# Mutational analysis of a minibinder against a putative restriction endonuclease domain

The target was a putative restriction endonuclease domain-containing protein from Anaerolineae.

Target sequence: MVSQTRAITAEEFDRFVVQPQNMNRNFELVAGEIVEKMVSNSRSSIIALWIMSRVAVFVDEHDLGWTSGADGGYMVSGERYIPDGAFLSKARYSAMPTEAYTSVAPDLALEVLSPTDEDEVIRVKISNYLAAGTMVWVVDPGKRVEVHRMGQPVKILLADDTLDGEAVLPGFRLSAQAILSK

Starting binder sequence: GILKYKLIESNDPNAKAELYLFGNKLYLWLETEDGEQAFYVASDEDNIYSKMDEIEVTVEFMGKEYDLTFERIR

The predicted pose of the binder on its target:
Amino acid sequence: MVSQTRAITAEEFDRFVVQPQNMNRNFELVAGEIVEKMVSNSRSSIIALWIMSRVAVFVDEHDLGWTSGADGGYMVSGERYIPDGAFLSKARYSAMPTEAYTSVAPDLALEVLSPTDEDEVIRVKISNYLAAGTMVWVVDPGKRVEVHRMGQPVKILLADDTLDGEAVLPGFRLSAQAILSK
Amino acid sequence: GILKYKLIESNDPNAKAELYLFGNKLYLWLETEDGEQAFYVASDEDNIYSKMDEIEVTVEFMGKEYDLTFERIR
């Protein structure tokens, strides 16, 4: 785990990640701290892929943009995040992104919680996503799905609810039971 | 790391909140009768907030203004 006593700038982070000893590792810049993205547990990975496969098909069928999995990085409010999944619309980015950290925040970010995630870190990331205009889906496996949107209360979804893509993915719907039963 | 602050004063007695200084940025988690939201409040590149024992934050949520005062947790 990388640890430091002062805030790291985005420029310092960008230089850090291209050093030879770091190039095969995945890092996030979270509120001025370098955080290495750990290998997630299999449950979280399975849930993330299950959701993002359906999003990806929908996005492709409607020609809305691009989706990324758990290795796609994004610049978010001056930070550098690697969400468990993301959707980036053609409205935000007119060409297929090719950089390690795409220079705009995604329209949608998916975060599937694992037992090792700290509440404060997740809340900080949510804050920065929302400030960038990103809708965030947070899945707490077996418990609930949260929908975060700037200026609106967190929507809590339980098994009898539907995950709606709202304005970000118009017409996309997914059973919360299907997510939470995994 | 993380500096945490506890809510000591609010213009809404039903509001609960947590404030964090994480790296060079100040973040708020706000819980109200109308719901909950995460906020990015401010940058602390000049280390102003990190030196304060009390921080006042004003945010708007669901058409209401919240004036919140926090004290550093040692």

All structures and binding effects reported here were computed by a prediction model, not measured in the laboratory.

1. The first candidate introduced F22Y/D34L into the starting binder, the initial working design. Binder F22, on strand 2, lay against target A31, E33, V121 and V124, while loop residue D34 grazed target P153. Benchmarked against the working design, the variant ranked about equally for predicted binding and was set aside. Both replacements kept the same partners, suggesting that the added hydroxyl and leucine found little new to engage.

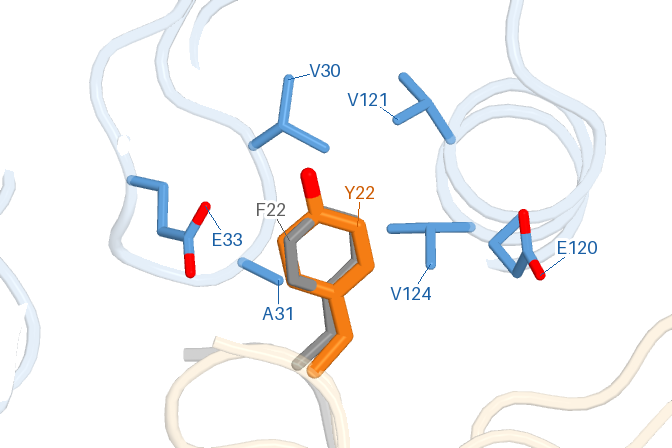
F22Y is shown near target A31, E33, V121 and V124, with the old side chain in gray, the new one in orange and target residues in blue. Only one of the repeated predictions is pictured each time, with dashes for its possible hydrogen bonds; the text counts only contacts that most of the models share.

2. Q37S shortened a strand 4 glutamine that hydrogen-bonded to the target backbone at R149, G151 and Q152 and rested against M150. The variant was expected to bind more weakly than the working design. It could not be placed reliably on the target. Serine probably could not reach the same backbone groups, a loss this version of the binder apparently did not absorb.

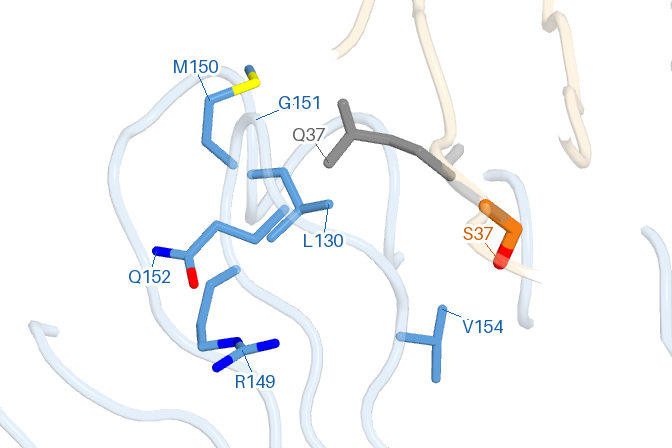
Q37S, laid onto the earlier design's pose, is shown near target R149, M150, G151 and Q152.

3. G35F put an aromatic ring on a strand 4 glycine that only brushed target P153. Predicted affinity decreased relative to the working design. No dependable pose emerged; the ring may have crowded the target, or the strand may have needed glycine's flexibility.

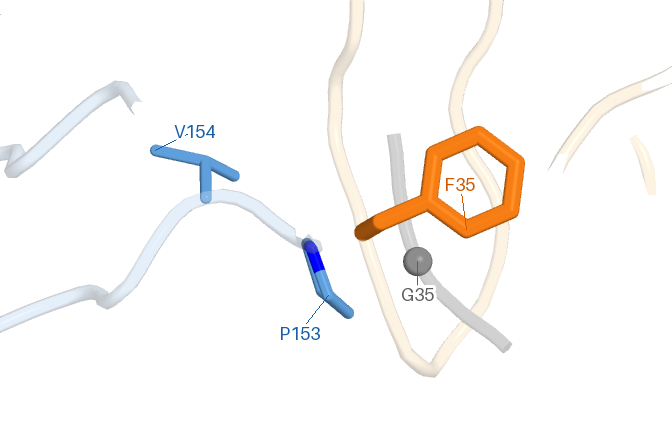
G35F is shown beside target P153 and V154.

4. K25I/Y27L altered strand 3. Binder K25 hydrogen-bonded to the backbone of target S77 and formed a salt bridge with E79, while binder Y27 contacted target A31, V124, S127 and N128, hydrogen-bonding to the last. The variant ranked below the working design for predicted binding. Its placement was uncertain. Aliphatic side chains cannot supply those polar bonds, although neither mutation could be blamed individually.

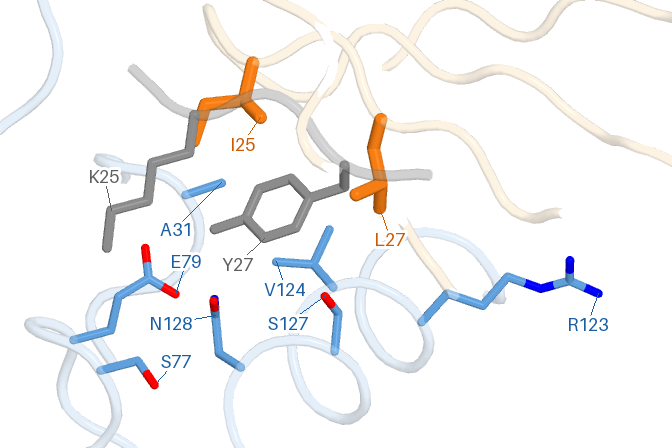
K25I/Y27L is shown with target A31, S77, E79, V124, S127 and N128.

5. N24W/F61L changed a loop asparagine that touched target A7 and a strand 5 phenylalanine that lay against target Q152 and P153. Binding was expected to be weaker than in the working design. The model found no convincing arrangement. Tryptophan may have been too bulky for the loop, but the paired mutations left the cause unresolved.

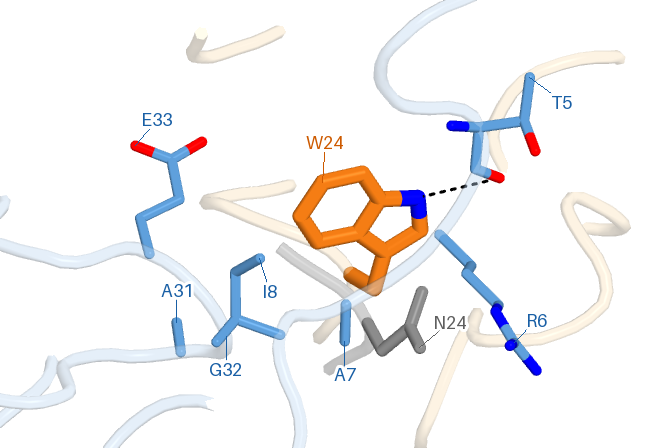
N24W is shown near target A7, A31, G32 and E33.

6. E18I/Y20F changed strand 2, where binder E18 formed a salt bridge with target R123, and binder Y20 hydrogen-bonded to that arginine and contacted E120. Modelled affinity fell relative to the working design. The complex was not predicted with confidence, plausibly because R123 lost its charged partner and the tyrosine hydroxyl together.

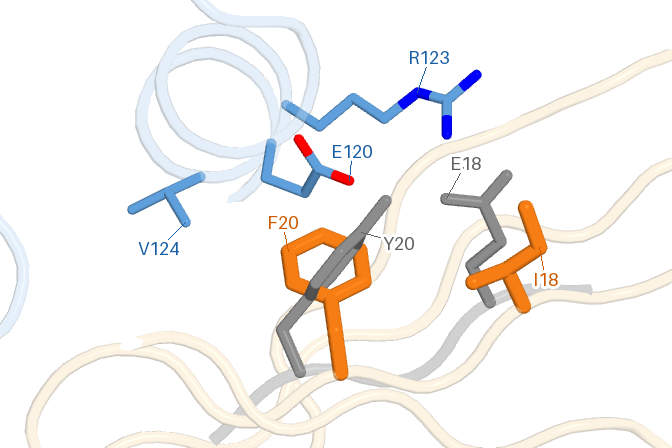
E18I/Y20F is shown facing target E120, R123 and V124.

7. Y20Q alone replaced the tyrosine that engaged target E120 and R123. The variant ranked roughly level with the working design for predicted binding and was not adopted. Glutamine stayed against E120 and hydrogen-bonded to its backbone, perhaps offsetting the lost bond to R123. Backbone bonds from binder G23 to target A31 and from binder F39 to target S127 also disappeared.

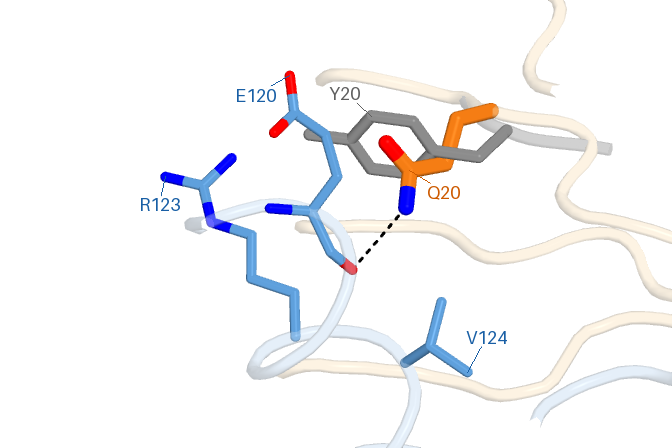
Y20Q is shown beside target E120, R123 and V124.

8. F61Y added a hydroxyl to the binder ring resting on target Q152 and P153. The variant was predicted to bind more weakly than the working design. Its pose was unreliable, so the reason remained tentative: this site may lack room or a partner for a polar tip.

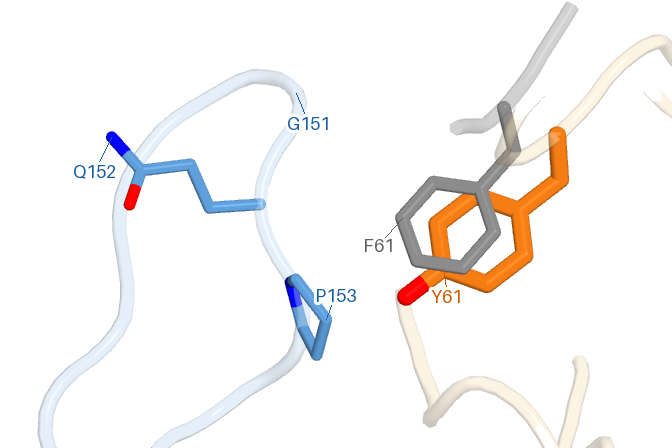
F61Y is shown near target G151, Q152 and P153.

9. F39Y modified a strand 4 residue whose backbone hydrogen-bonded to target S127. Predicted affinity approximately matched that of the working design, which was retained. The pose shifted, bringing Y39 against target R123, I126 and H148, and binder Q37 against target V154. These gains were probably cancelled as binder F22 left target E33 and V121 and binder K25 lost its salt bridge to target E79.

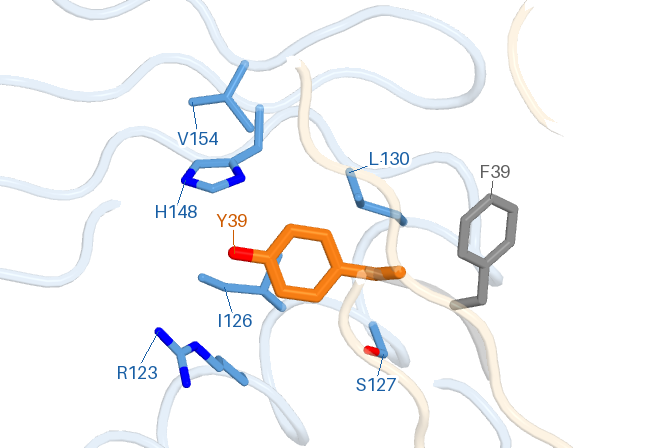
F39Y is shown with target R123, I126, S127 and H148.

10. F22Y was next tried alone, at the ring contacting target A31, E33, V121 and V124. It ranked about equally with the working design for predicted binding and was not kept. Tyrosine retained these partners except V121, and its hydroxyl again appeared to add nothing useful.

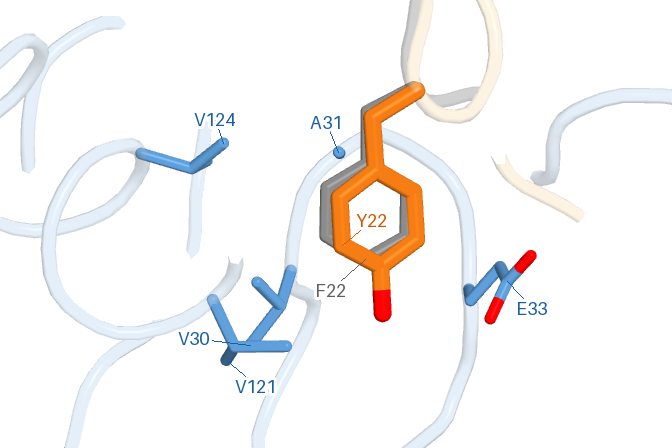
F22Y is shown near target A31, E33, V121 and V124.

11. I2L changed a loop residue in marginal contact with target E120. Binding was expected to be on par with the working design, which stayed unchanged. Leucine met E120 more fully, but extra hydrocarbon against an acidic residue presumably offered little.

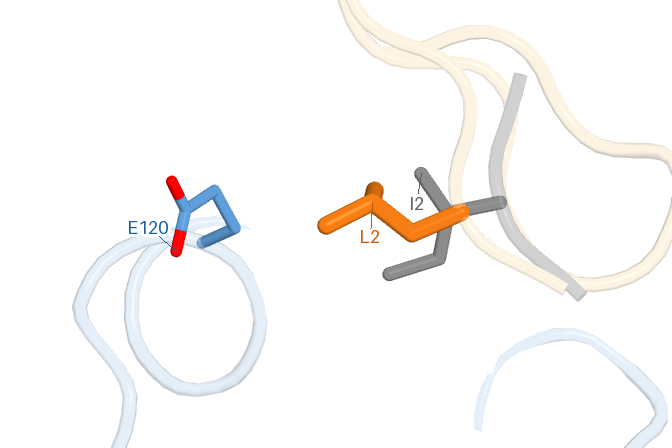
I2L is shown beside target E120.

12. K25R exchanged the lysine that bonded to target E79 and the S77 backbone for another basic residue. Predicted affinity increased, and this candidate became the working design. Arginine kept the S77 bond and traded the E79 salt bridge for a hydrogen bond to target N128. Its broad guanidinium group probably suited the task of linking the target's loop and helix.

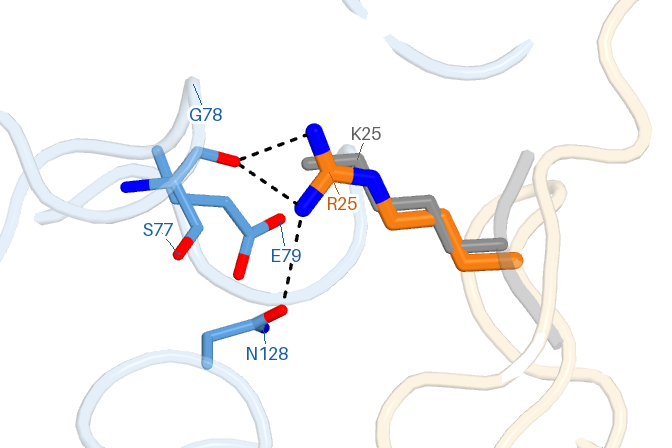
K25R is shown with target S77, G78, E79 and N128.

13. E18Y/G23E replaced the glutamate paired with target R123 and a loop glycine that shared a backbone hydrogen bond with target A31. The variant ranked below the working design for predicted binding. In a shifted pose, Y18 merely lay against R123, and E23 skimmed target S77 and G78. Binder I2 and Y20 gained contact with target V124, while binder Y20, F22 and N24 left target E120, V121 and A7, respectively. The new packing apparently did not repay the lost polar bonds, though neither mutation was isolated.

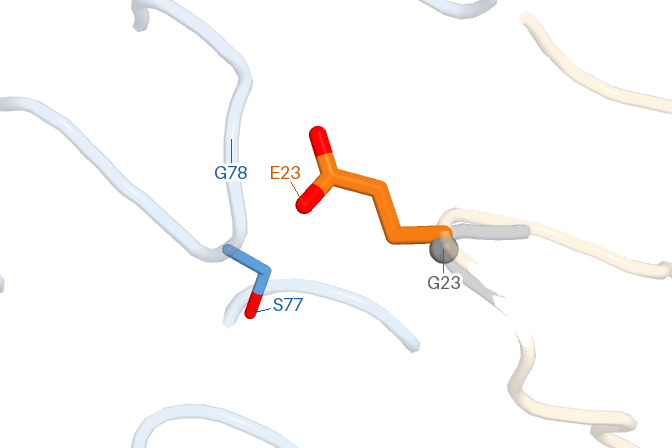
G23E is shown near target S77 and G78, with the old binder laid onto the new pose.

14. Y40F removed the hydroxyl from a strand 4 tyrosine that contacted target A131. Weaker binding than in the working design was predicted. No trustworthy pose resulted. The tyrosine had shown no hydrogen bond to the target, so its contacts did not explain this sensitivity.

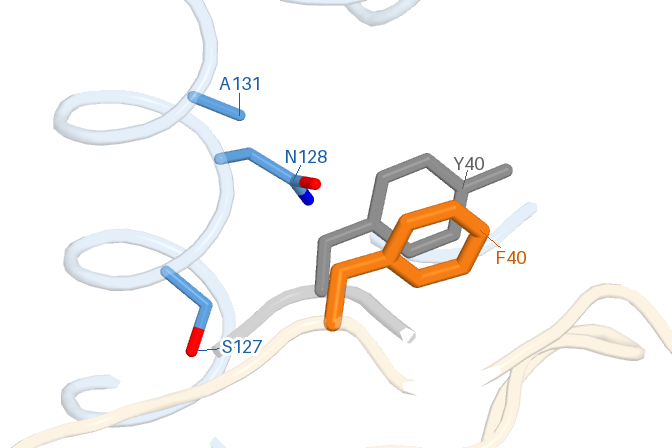
Y40F is shown near target S127, N128 and A131.

15. Y40N/M62A shortened both that tyrosine and a loop methionine lying against target P153. Computed affinity decreased relative to the working design. The binder's position was uncertain; the smaller side chains may have covered A131 and P153 poorly, but their separate effects were unknown.

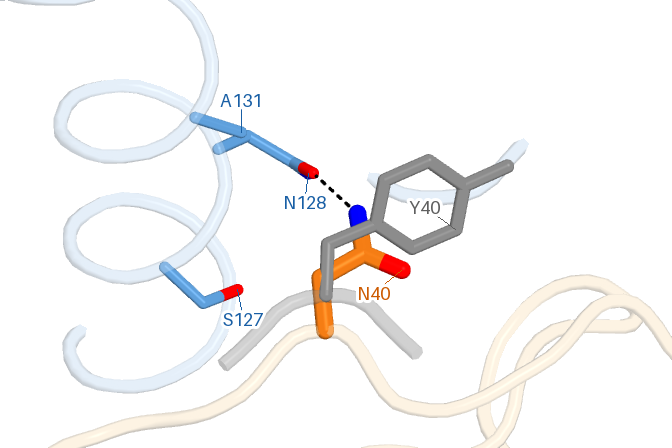
Y40N is shown near target S127, N128 and A131.

16. Q37S was tried again, now alongside binder R25, with the glutamine still bonded to the backbone of target R149, G151 and Q152. The variant ranked far above the working design for predicted binding and replaced it. Serine only grazed Q152; binder G1 regained a backbone bond to target E33, and binder N24 left target A7. These contacts did not account for so large a gain. Since the earlier attempt differed only at position 25, the effect appeared to depend on that arginine, which may have anchored the binder enough to free it from the glutamine's bonds.

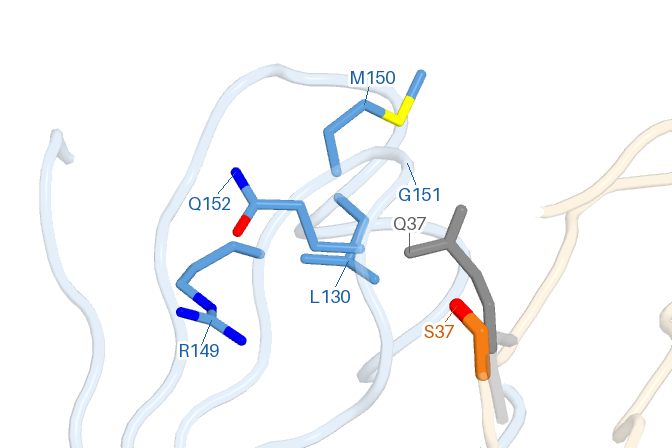
Q37S is shown near target R149, M150, G151 and Q152.

17. F22R/F61L replaced the binder rings that then contacted target A31, E33 and V124, and target Q152 and P153, respectively. The variant was expected to bind more strongly and became the working design. R22 stayed against A31 and formed a salt bridge with E33, while L61 added G151 to its partners. Binder M62 gained a backbone bond to target G151, and binder N24 and Y40 met target A7 and S127; binder G1 lost its E33 bond, and binder I2 and K4 no longer lay against target E120. Charge pairing and a closer backbone approach were plausible causes, though neither mutation could be credited alone. Leucine was evidently tolerated here, which hinted that tryptophan or the earlier background had hampered N24W/F61L.

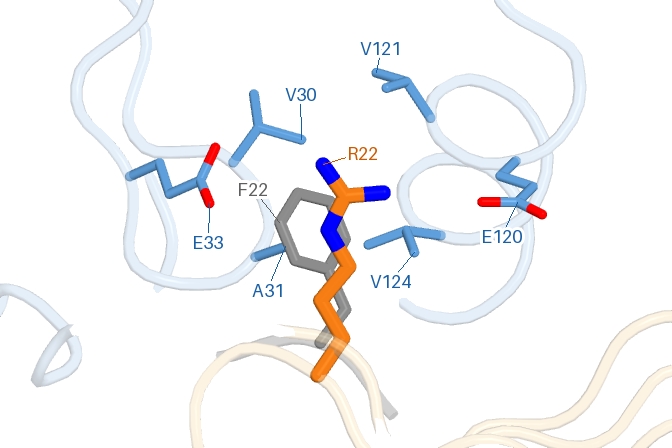
F22R is shown with target A31, E33, V121 and V124.

18. Y40F was revisited, with the tyrosine now against both target S127 and A131. Predicted affinity fell far below that of the working design. Again the binder could not be placed reliably. The hydroxyl thus seemed to matter in both backgrounds, for a reason the contacts did not reveal.

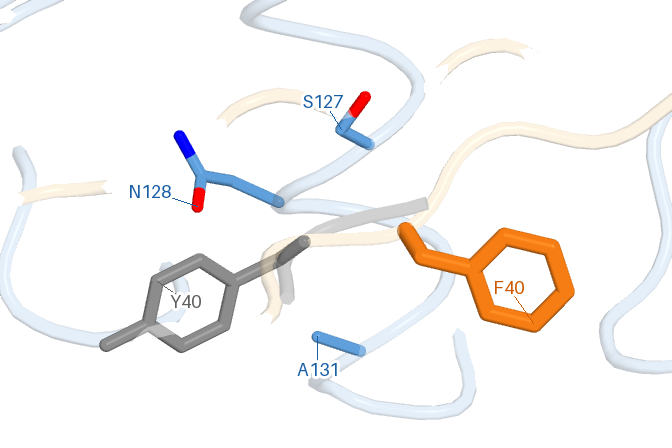
Y40F, laid onto the earlier design's pose, is shown near target S127, N128 and A131.

The best design overall was candidate 17, carrying F22R/K25R/Q37S/F61L. Its interface was modelled with confidence, and its predicted binding far exceeded that of the starting binder.

Final binder sequence: GILKYKLIESNDPNAKAELYLRGNRLYLWLETEDGESAFYVASDEDNIYSKMDEIEVTVELMGKEYDLTFERIR

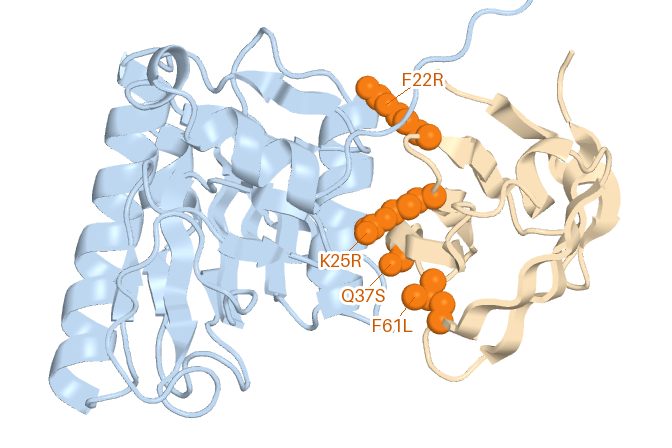
The final complex is shown with the target in pale blue, the binder in pale orange and the side chains that differ from the start as orange spheres.

Overall, the predictions favored a binder that covered the target helix around R123 to A131 with aromatic side chains and flanked it with complementary polar groups. Binder Y20, Y27, W29 and Y40, together with the small A38, supplied the cover, with Y27 also bonding to target N128. Binder K4 and E18 paired with target E120 and R123, R22 with target E33, and R25 with target S77 and N128. Along the target's G151 to V154 loop, the favored design combined backbone bonds from binder E36 and M62 with leucine at position 61 and, given R25, a small serine at 37.

The predictions disfavored phenylalanine at binder position 35, tyrosine at 61 and, most clearly, removal of the Y40 hydroxyl. Paired mutations that stripped polar groups from 25 and 27, or took the acid from 18, also fared worse, as did the pair placing tryptophan at 24. Because Q37S reversed its predicted effect after a single mutation elsewhere, these preferences may hold only in the backgrounds examined.